# Mutating a nanobody against XerD

The target is the site-specific recombinase XerD from Lachnospiraceae.

Target sequence: MEDFIMYEEIFNQIRSAANKRNLKDSTIHAYCTSVAHFLNHTAKDIDALTTDDVDIFLTEKKLSGISPETYNHYHSGIRFFYKKILKKNWDDDDIPRMKRDRKLPTVT

Starting nanobody, numbered sequentially along the chain: QVQLVESGGGLVQAGGSLRLSCAASGRIDRNTNLGWFRQAPGKERDIVAAIFAFFDFTYYADSVKGRFTISRDNAKNTVYLQMNSLKPEDTAVYYCNAREYNPKGGKYTDSWGQGTQVTVSS

Folding the sequences together gives this model.
């Protein structure tokens, strides 16, 4: 019961925080889905979550061959969750977005 | 107002299986979480499994992980609980729940079935 109530509260908090910021319904859904995938994959109590858990999840997604755009959607949703809901420290240098290589020449 | 009717309970030997069904009447949308709760004699009603449809997320209590599976048939407007490897500790009245989230008010509205008895003998 306590874990179920905690998950329900987390998802409600994500919806509430995103609505307060006037995020589009499609963005709110993408954030909720990204967080749900992360939580299901990690299978840890919310209190035990660290930024290492995020790094592991996103690294596995990157290695599975998803596009930078899809990767950054996961990143944005989970970053929103950590910063706005969990109020945990988040260092962008530790968990970087996936960059497009538009400014650097490709070496063959 | 969603009306819920459970079925499929009964008496089963330890190690056996049962599948509970919950027929819903009325509208079920993605803002409605569907779940199974249980209440053993002298205990509080406790969560067994739930589907958070809006989040595409399925929750299981630790005591049933790997043994129970919650599922939904949208065409039949029915929720199932497949219970495998049953133990005497699973003996309880099982209740179907529909919890509707109202995004405008941020409130939940619960609907409950009448319950179905599951008894697991050793």
């Amino acid at each position: 019961m306590e874990d179920f109530i905690m998950y329900e509260e987390i998802f409600n908090q994500i919806r509430s925080a995103a609505n307060k910021r006037n995020l589009k319904d499609s963005t709110i859904h993408a954030y909720c889905t990204s967080v749900a995938h992360f939580l299901n994959h990690t299978a840890k109590d919310i209190d035990a979550l660290t930024t290492d858990d995020v790094d592991i999840f996103l690294t596995e997604k990157k290695l599975s061959g998803i596009s930078p755009e899809t990767y950054n959607h996961y990143h944005s949703g989970i970053r929103f969750f950590y910063k706005k809901i969990l109020k945990k420290n988040w260092d962008d240098d530790d968990i970087p977005r996936m960059k497009r290589d538009r400014k650097l020449p490709t070496v063959t | 107002q969603v009306q819920l009717v459970e079925s499929g309970g009964g008496l089963v030997q330890a190690g056996g299986s049962l599948r509970l069904s919950c027929a819903a009447s009325g509208r079920i949308d993605r803002n409605t979480n569907l779940g199974w709760f249980r209440q053993a004699p002298g205990k509080e009603r406790d969560i067994v499994a739930a589907i958070f449809a809006f989040f595409d997320f399925t929750y299981y209590a630790d005591s049933v992980k790997g043994r129970f599976t919650i599922s939904r048939d949208n065409a039949k407007n029915t929720v199932y609980l497949q219970m495998n490897s049953l133990k005497p500790e699973d003996t309880a009245v099982y209740y179907c729940n529909a919890r509707e989230y109202n995004p405008k008010g941020g409130k939940y509205t619960d609907s409950w079935g009448q319950g179905t008895q599951v008894t697991v003998s050793s």

All structures and binding outcomes here are computed predictions, not measurements.

## The loops around the target's R15

The first candidate is Y101K in CDR3, replacing a tyrosine that rests against the target's N12 and R15. The predicted interaction loses strength against the starting design, which remains the incumbent, the best design so far. The variant cannot be placed reliably on the target, so its contacts are unknown. One plausible problem is the new positive charge near the target's R15.

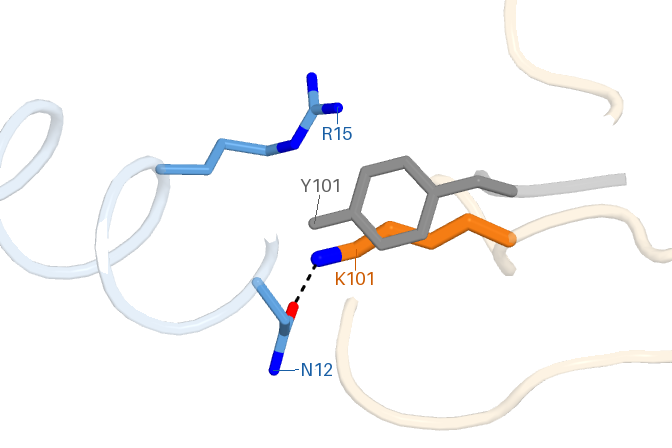
Y101K beside the target's N12 and R15, with the old side chain gray, the new one orange and target residues blue. Each close-up shows one of several predicted models, with close polar atoms joined by dashes; the text counts only contacts that most of the models share.

Next is F55I in CDR2, where the phenylalanine lies against the target's F11, R15 and C32. This probably leaves the binder holding the target more tightly, and F55I is carried forward. Isoleucine keeps the contacts with F11 and C32 and trades R15 for the target's H29. A compact, branched hydrophobe may fit between these helices better than a ring.

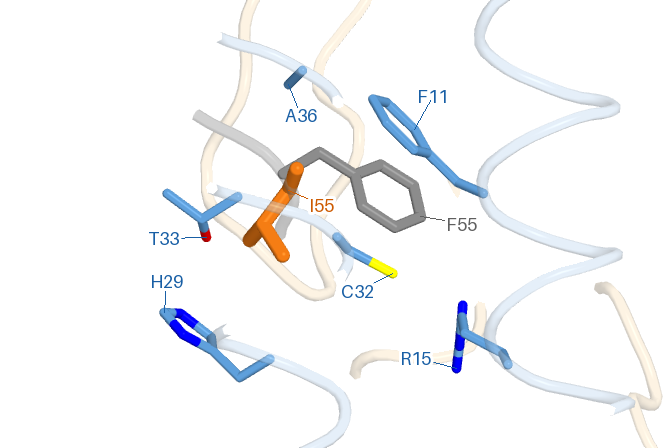
F55I among the target's F11, R15, H29, C32, T33 and A36.

R30K changes a CDR1 arginine that pairs with the target's D25 in the starting design but only grazes the target's R15 in the incumbent. By the model's reckoning, the variant is about as good a binder as the incumbent, so R30 stays. The lysine finds no lasting partner, suggesting that little depends on this side chain in the current pose.

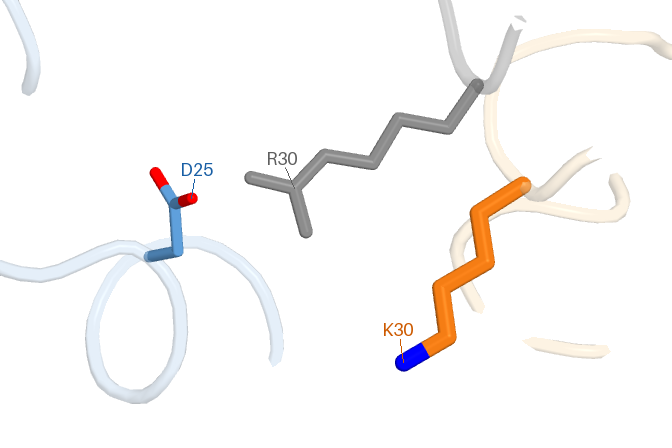
R30K with the target's D25.

Y101S returns to the CDR3 tyrosine, which now leans on the target's N12. The modelled interaction roughly keeps the incumbent's strength, and Y101 is retained. Serine hydrogen-bonds to the target's R15, the binder's P103 and G106 backbones bond to the target's N19 and N12 respectively, and the binder's I55 reaches the target's T33. These gains may simply offset the missing ring and a lost hydrogen bond between the binder's Y108 and the target's N12.

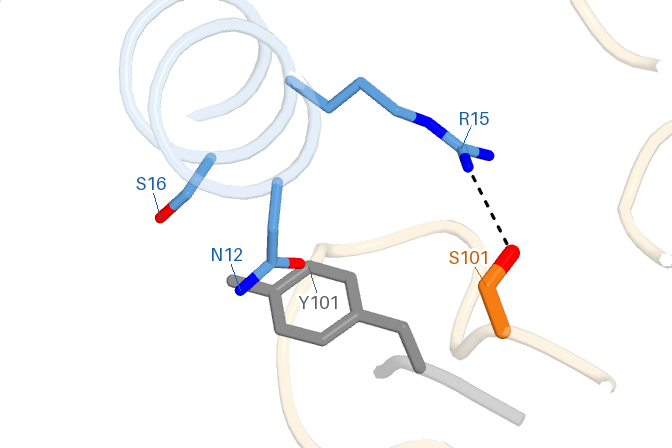
Y101S near the target's N12, R15 and S16.

## Facing the target's E8 and F11

N33G removes a CDR1 side chain that only brushes the target's E8. The binder is expected to bind far less tightly, and the mutation is dropped. No dependable pose emerges, and so faint a contact does not explain so large a loss. Glycine may loosen the loop or remove support for its neighbours.

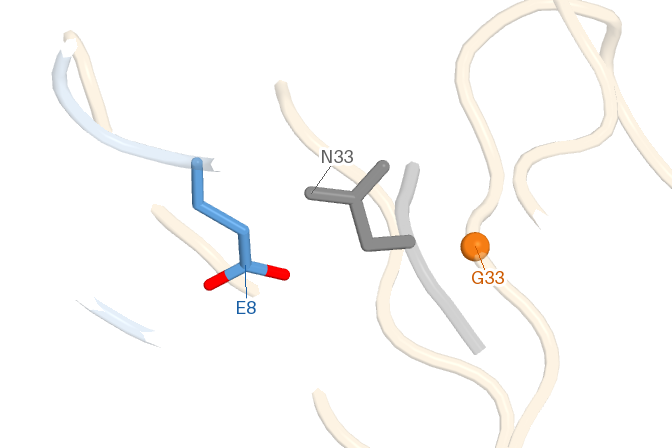
N33G beside the target's E8.

I55D puts aspartate where the CDR2 isoleucine meets the target's F11, H29 and C32. The model rates this a far weaker binder than the incumbent, so I55 stays. There is no trustworthy pose to inspect, but the likely cost is stripping water from a carboxylate to press it against a largely nonpolar patch.

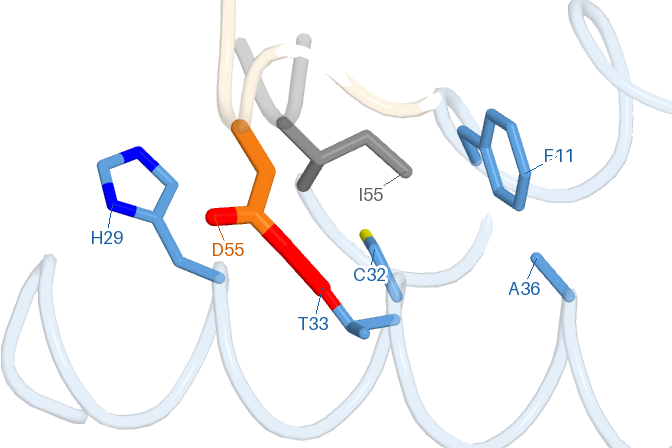
I55D with the target's F11, H29, C32, T33 and A36.

## CDR3 and the edges of the interface

P103F replaces a CDR3 proline that just reaches the target's N19. The computed interaction gains strength, making this the new incumbent. The phenylalanine lies against the target's N12 and R15, while the binder's F37 and R99 pick up contacts with the target's M1 and F4 respectively. A broad ring probably covers this helix surface better than proline, and aromatic faces often pair well with arginine.

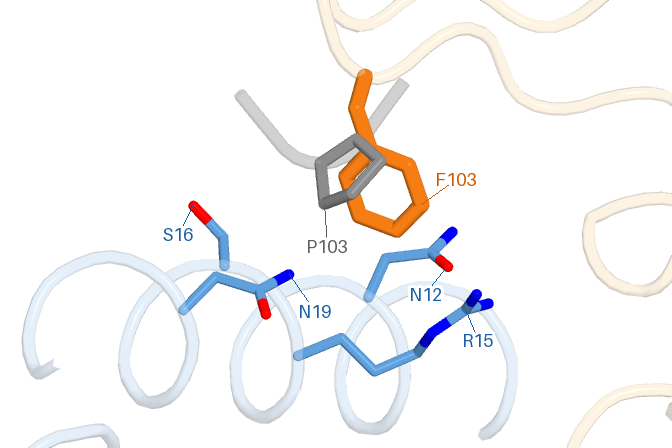
P103F alongside the target's N12, R15, S16 and N19.

E100K/G105T/K107E changes three CDR3 residues, none in steady contact with the target. Together they probably tighten binding, and all three are kept. The new side chains also lack stable target partners, and the binder's R99 loses its contact with the target's F4, so the contacts do not explain the gain. Loop shape or charge distribution could matter, but no single mutation can take the credit.

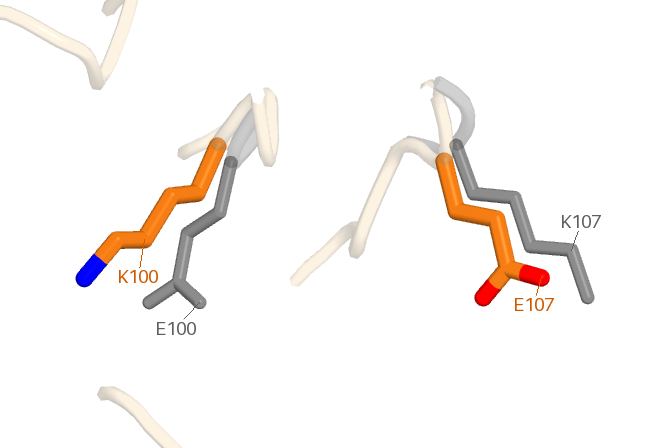
E100K and K107E, with no target residue close enough to be drawn.

A53G/G106K/D110N alters one CDR2 and two CDR3 positions, again with no persistent target contacts. By the model's reckoning, this is a stronger binder, and it becomes the incumbent. The replacements do not engage the target themselves, but the binder's N33 now hydrogen-bonds to the target's E8, and its R99 returns to the target's F4. The set may work indirectly, by letting nearby residues settle into place.

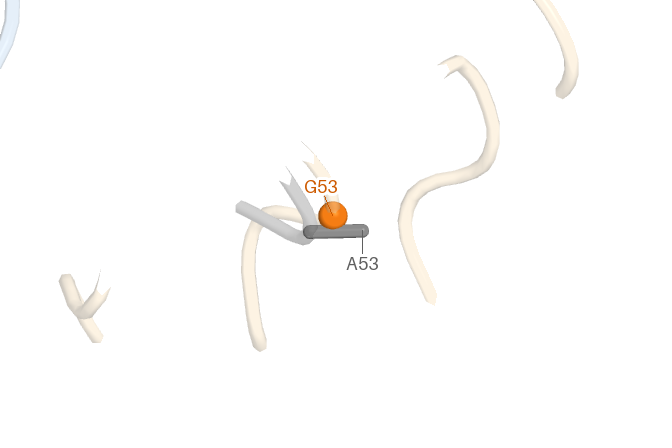
A53G, with no target residue near enough to show.

## The CDR2 aromatics and their neighbours

F52K/F54Y/Y101T changes three rings. In CDR2, F52 sits among the target's F4, Y7, E8 and F11, and F54 against its R15, I28, H29 and C32; in CDR3, Y101 touches the target's N12. The predicted interaction loses a great deal of strength, and the incumbent stands. The variant has no reliable pose. Putting lysine into the aromatic cluster is the natural suspect, although this candidate does not isolate it.

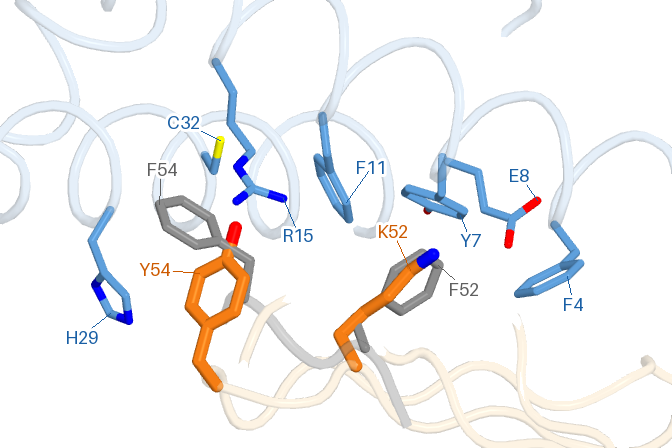
F54Y and F52K laid onto the earlier design's pose, with the target's F4, Y7, E8, F11, R15, H29 and C32.

N33K/D56Q/R99E spans all three CDRs. The binder's N33 hydrogen-bonds to the target's E8, D56 skims the target's H29, and R99 forms a salt bridge with E8 while touching the target's F4. Binding is expected to be far weaker, and none of the mutations is kept. The model cannot settle on a bound arrangement. R99E would turn attraction to E8 into repulsion, but losing N33 may matter too, as N33G suggests.

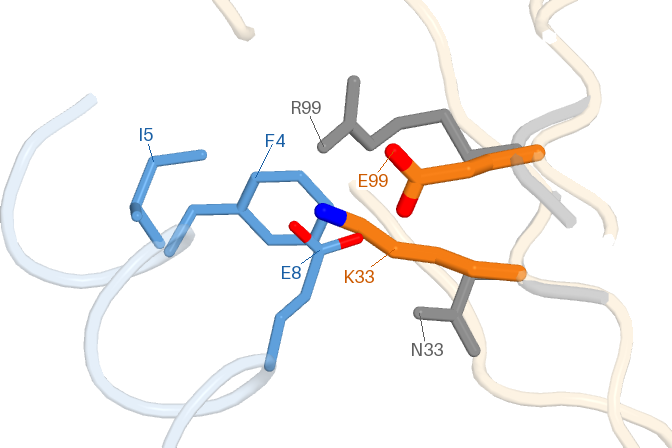
R99E and N33K laid onto the earlier design's pose, near the target's F4, I5 and E8.

F52D/F54Q/Y59I replaces the same two CDR2 phenylalanines, plus a tyrosine lying along the target's D3, F4 and Y7. The model makes this a far weaker binder, and it is set aside. D52 forms a salt bridge with the target's R15, Q54 touches that same arginine, and I59 retains the target's D3 and F4 but not Y7. The binder's N31 loses its hydrogen bond to R15, and its N33 replaces R99 against F4. A new salt bridge apparently cannot repay so much lost aromatic packing.

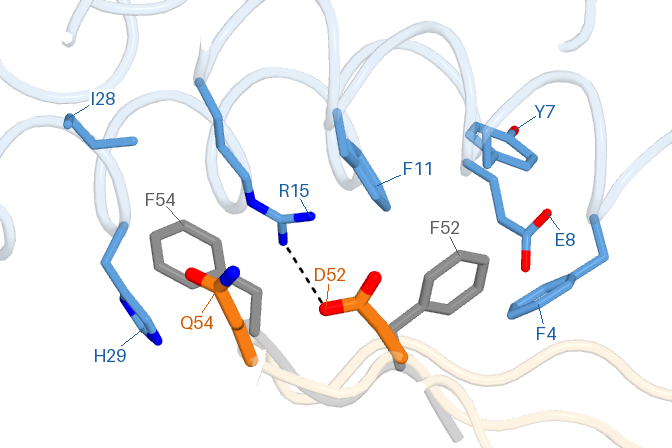
F54Q and F52D with the target's F4, Y7, E8, F11, R15, I28 and H29.

In I55V/Y101H/Y108N, the outgoing CDR2 isoleucine meets the target's F11, H29 and C32. Both CDR3 tyrosines contact the target's N12, and Y108 also rests on its E8. The computed interaction holds about level, so the incumbent is unchanged. V55 sits against the target's F11, C32 and T33, and the binder's D56 backbone gains a hydrogen bond to T33. H101 touches and hydrogen-bonds to N12, which N108 scarcely reaches. These positions seem fairly tolerant, though gains and losses could be cancelling.

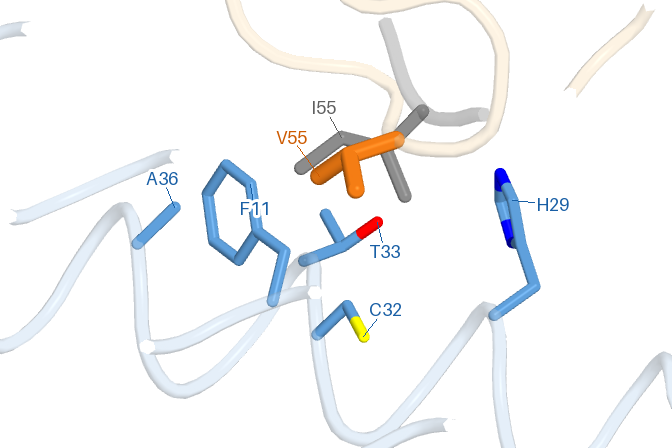
I55V among the target's F11, H29, C32, T33 and A36.

R30S/F52L/F103Y changes a CDR1 arginine now paired with the target's D25, the CDR2 ring amid the target's F4, Y7, E8 and F11, and the CDR3 ring on its N12 and R15. This probably leaves the binder binding far less tightly, and the incumbent stays. S30 lacks the salt bridge and only grazes R15, L52 misses E8, and Y103 touches and hydrogen-bonds to R15 but leaves N12. The binder's F57 and R99 also let go of the target's F11 and F4 respectively. Leucine may fill the cluster less well than a flat ring, but any of the three could contribute.

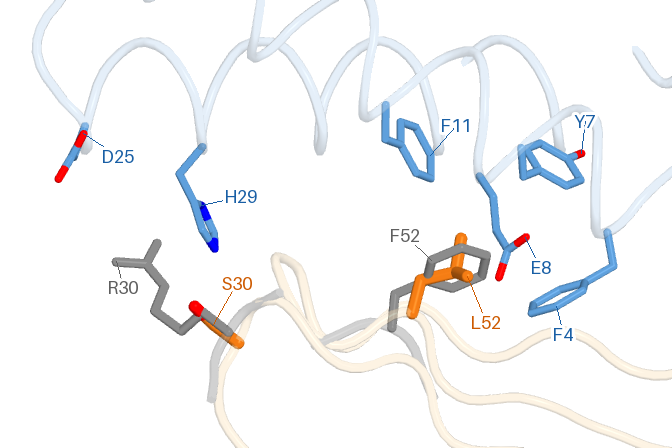
F52L and R30S with the target's F4, Y7, E8, F11, D25 and H29.

## Between the target's R15 and H29

N31D/T58P changes a CDR1 asparagine that hydrogen-bonds to the target's R15 and a CDR2 threonine with no regular target partner. By the model's reckoning, the variant is a stronger binder, and both mutations are adopted. D31 makes a salt bridge with R15. The binder's I55 adds the target's T33, while its F57 leaves the target's Y7 and F11 for H37. Charge pairing is an appealing explanation, but proline may also reshape CDR2, and the two effects cannot be separated here.

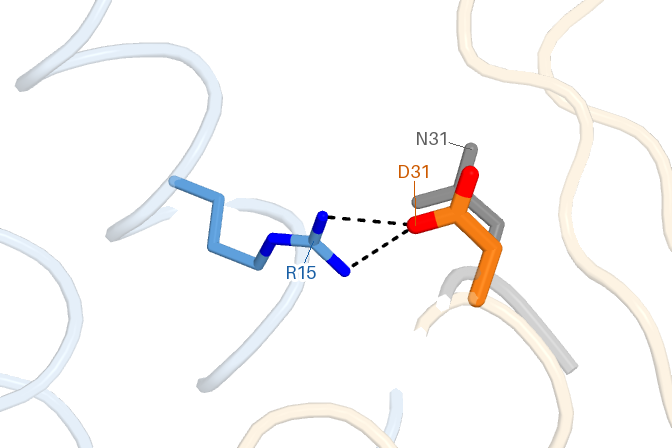
N31D beside the target's R15.

F54Y adds a hydroxyl to the CDR2 ring lying on the target's R15, I28, H29 and C32, at a position whose backbone hydrogen-bonds to H29. The predicted interaction keeps about the incumbent's strength, so F54 remains. Tyrosine preserves those contacts and adds hydrogen bonds to the target's D25 side chain and the backbones of D25 and H29. These may only repay the cost of taking the hydroxyl out of water. The result also suggests that F54Y alone does not account for the loss in F52K/F54Y/Y101T.

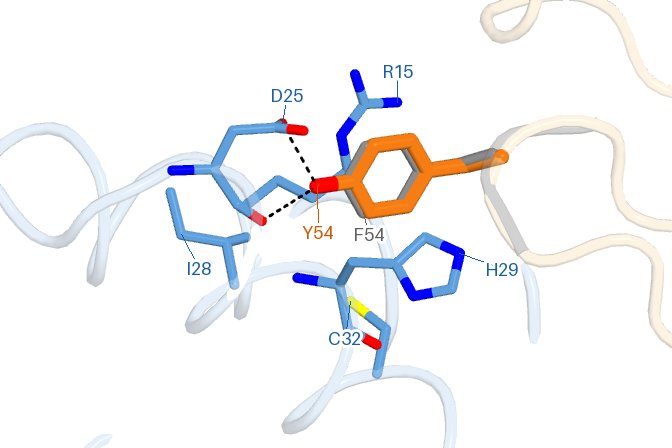
F54Y with the target's R15, D25, I28, H29 and C32.

## The interface as a whole

The best design carries N31D/A53G/F55I/T58P/E100K/P103F/G105T/G106K/K107E/D110N. It is predicted to bind far better than the starting nanobody, with a confidently modelled interface.

Final sequence: QVQLVESGGGLVQAGGSLRLSCAASGRIDRDTNLGWFRQAPGKERDIVAAIFGFIDFPYYADSVKGRFTISRDNAKNTVYLQMNSLKPEDTAVYYCNARKYNFKTKEYTNSWGQGTQVTVSS

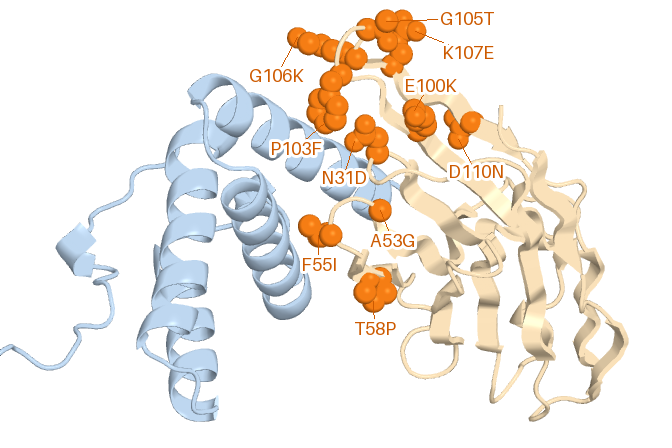
The final complex, with the target pale blue, the binder pale orange and side chains that differ from the start as orange spheres.

The predictions favor a hydrophobic CDR2 across the target's helices: phenylalanine at 52 against the target's F4, Y7 and F11, phenylalanine or tyrosine at 54, and a branched aliphatic such as isoleucine at 55. The binder's F57 and Y59 extend this surface, while F37, I47 and A50 cover the target's M1 and F4. In CDR3, phenylalanine at 103 is favored over proline, whereas 101 tolerates a small, neutral polar residue.

Around that core, the favored design matches the target's charges, with N33 and R99 facing the target's E8, D31 facing its R15 and R30 facing its D25. The predictions argue against aspartate at 55, lysine at 101 and glycine at 33. On the weaker evidence of combined mutations, they also discourage replacing F52 or reversing the charge at 99. Extra hydrogen bonds alone do not guarantee a predicted gain, so preserving the packing comes first.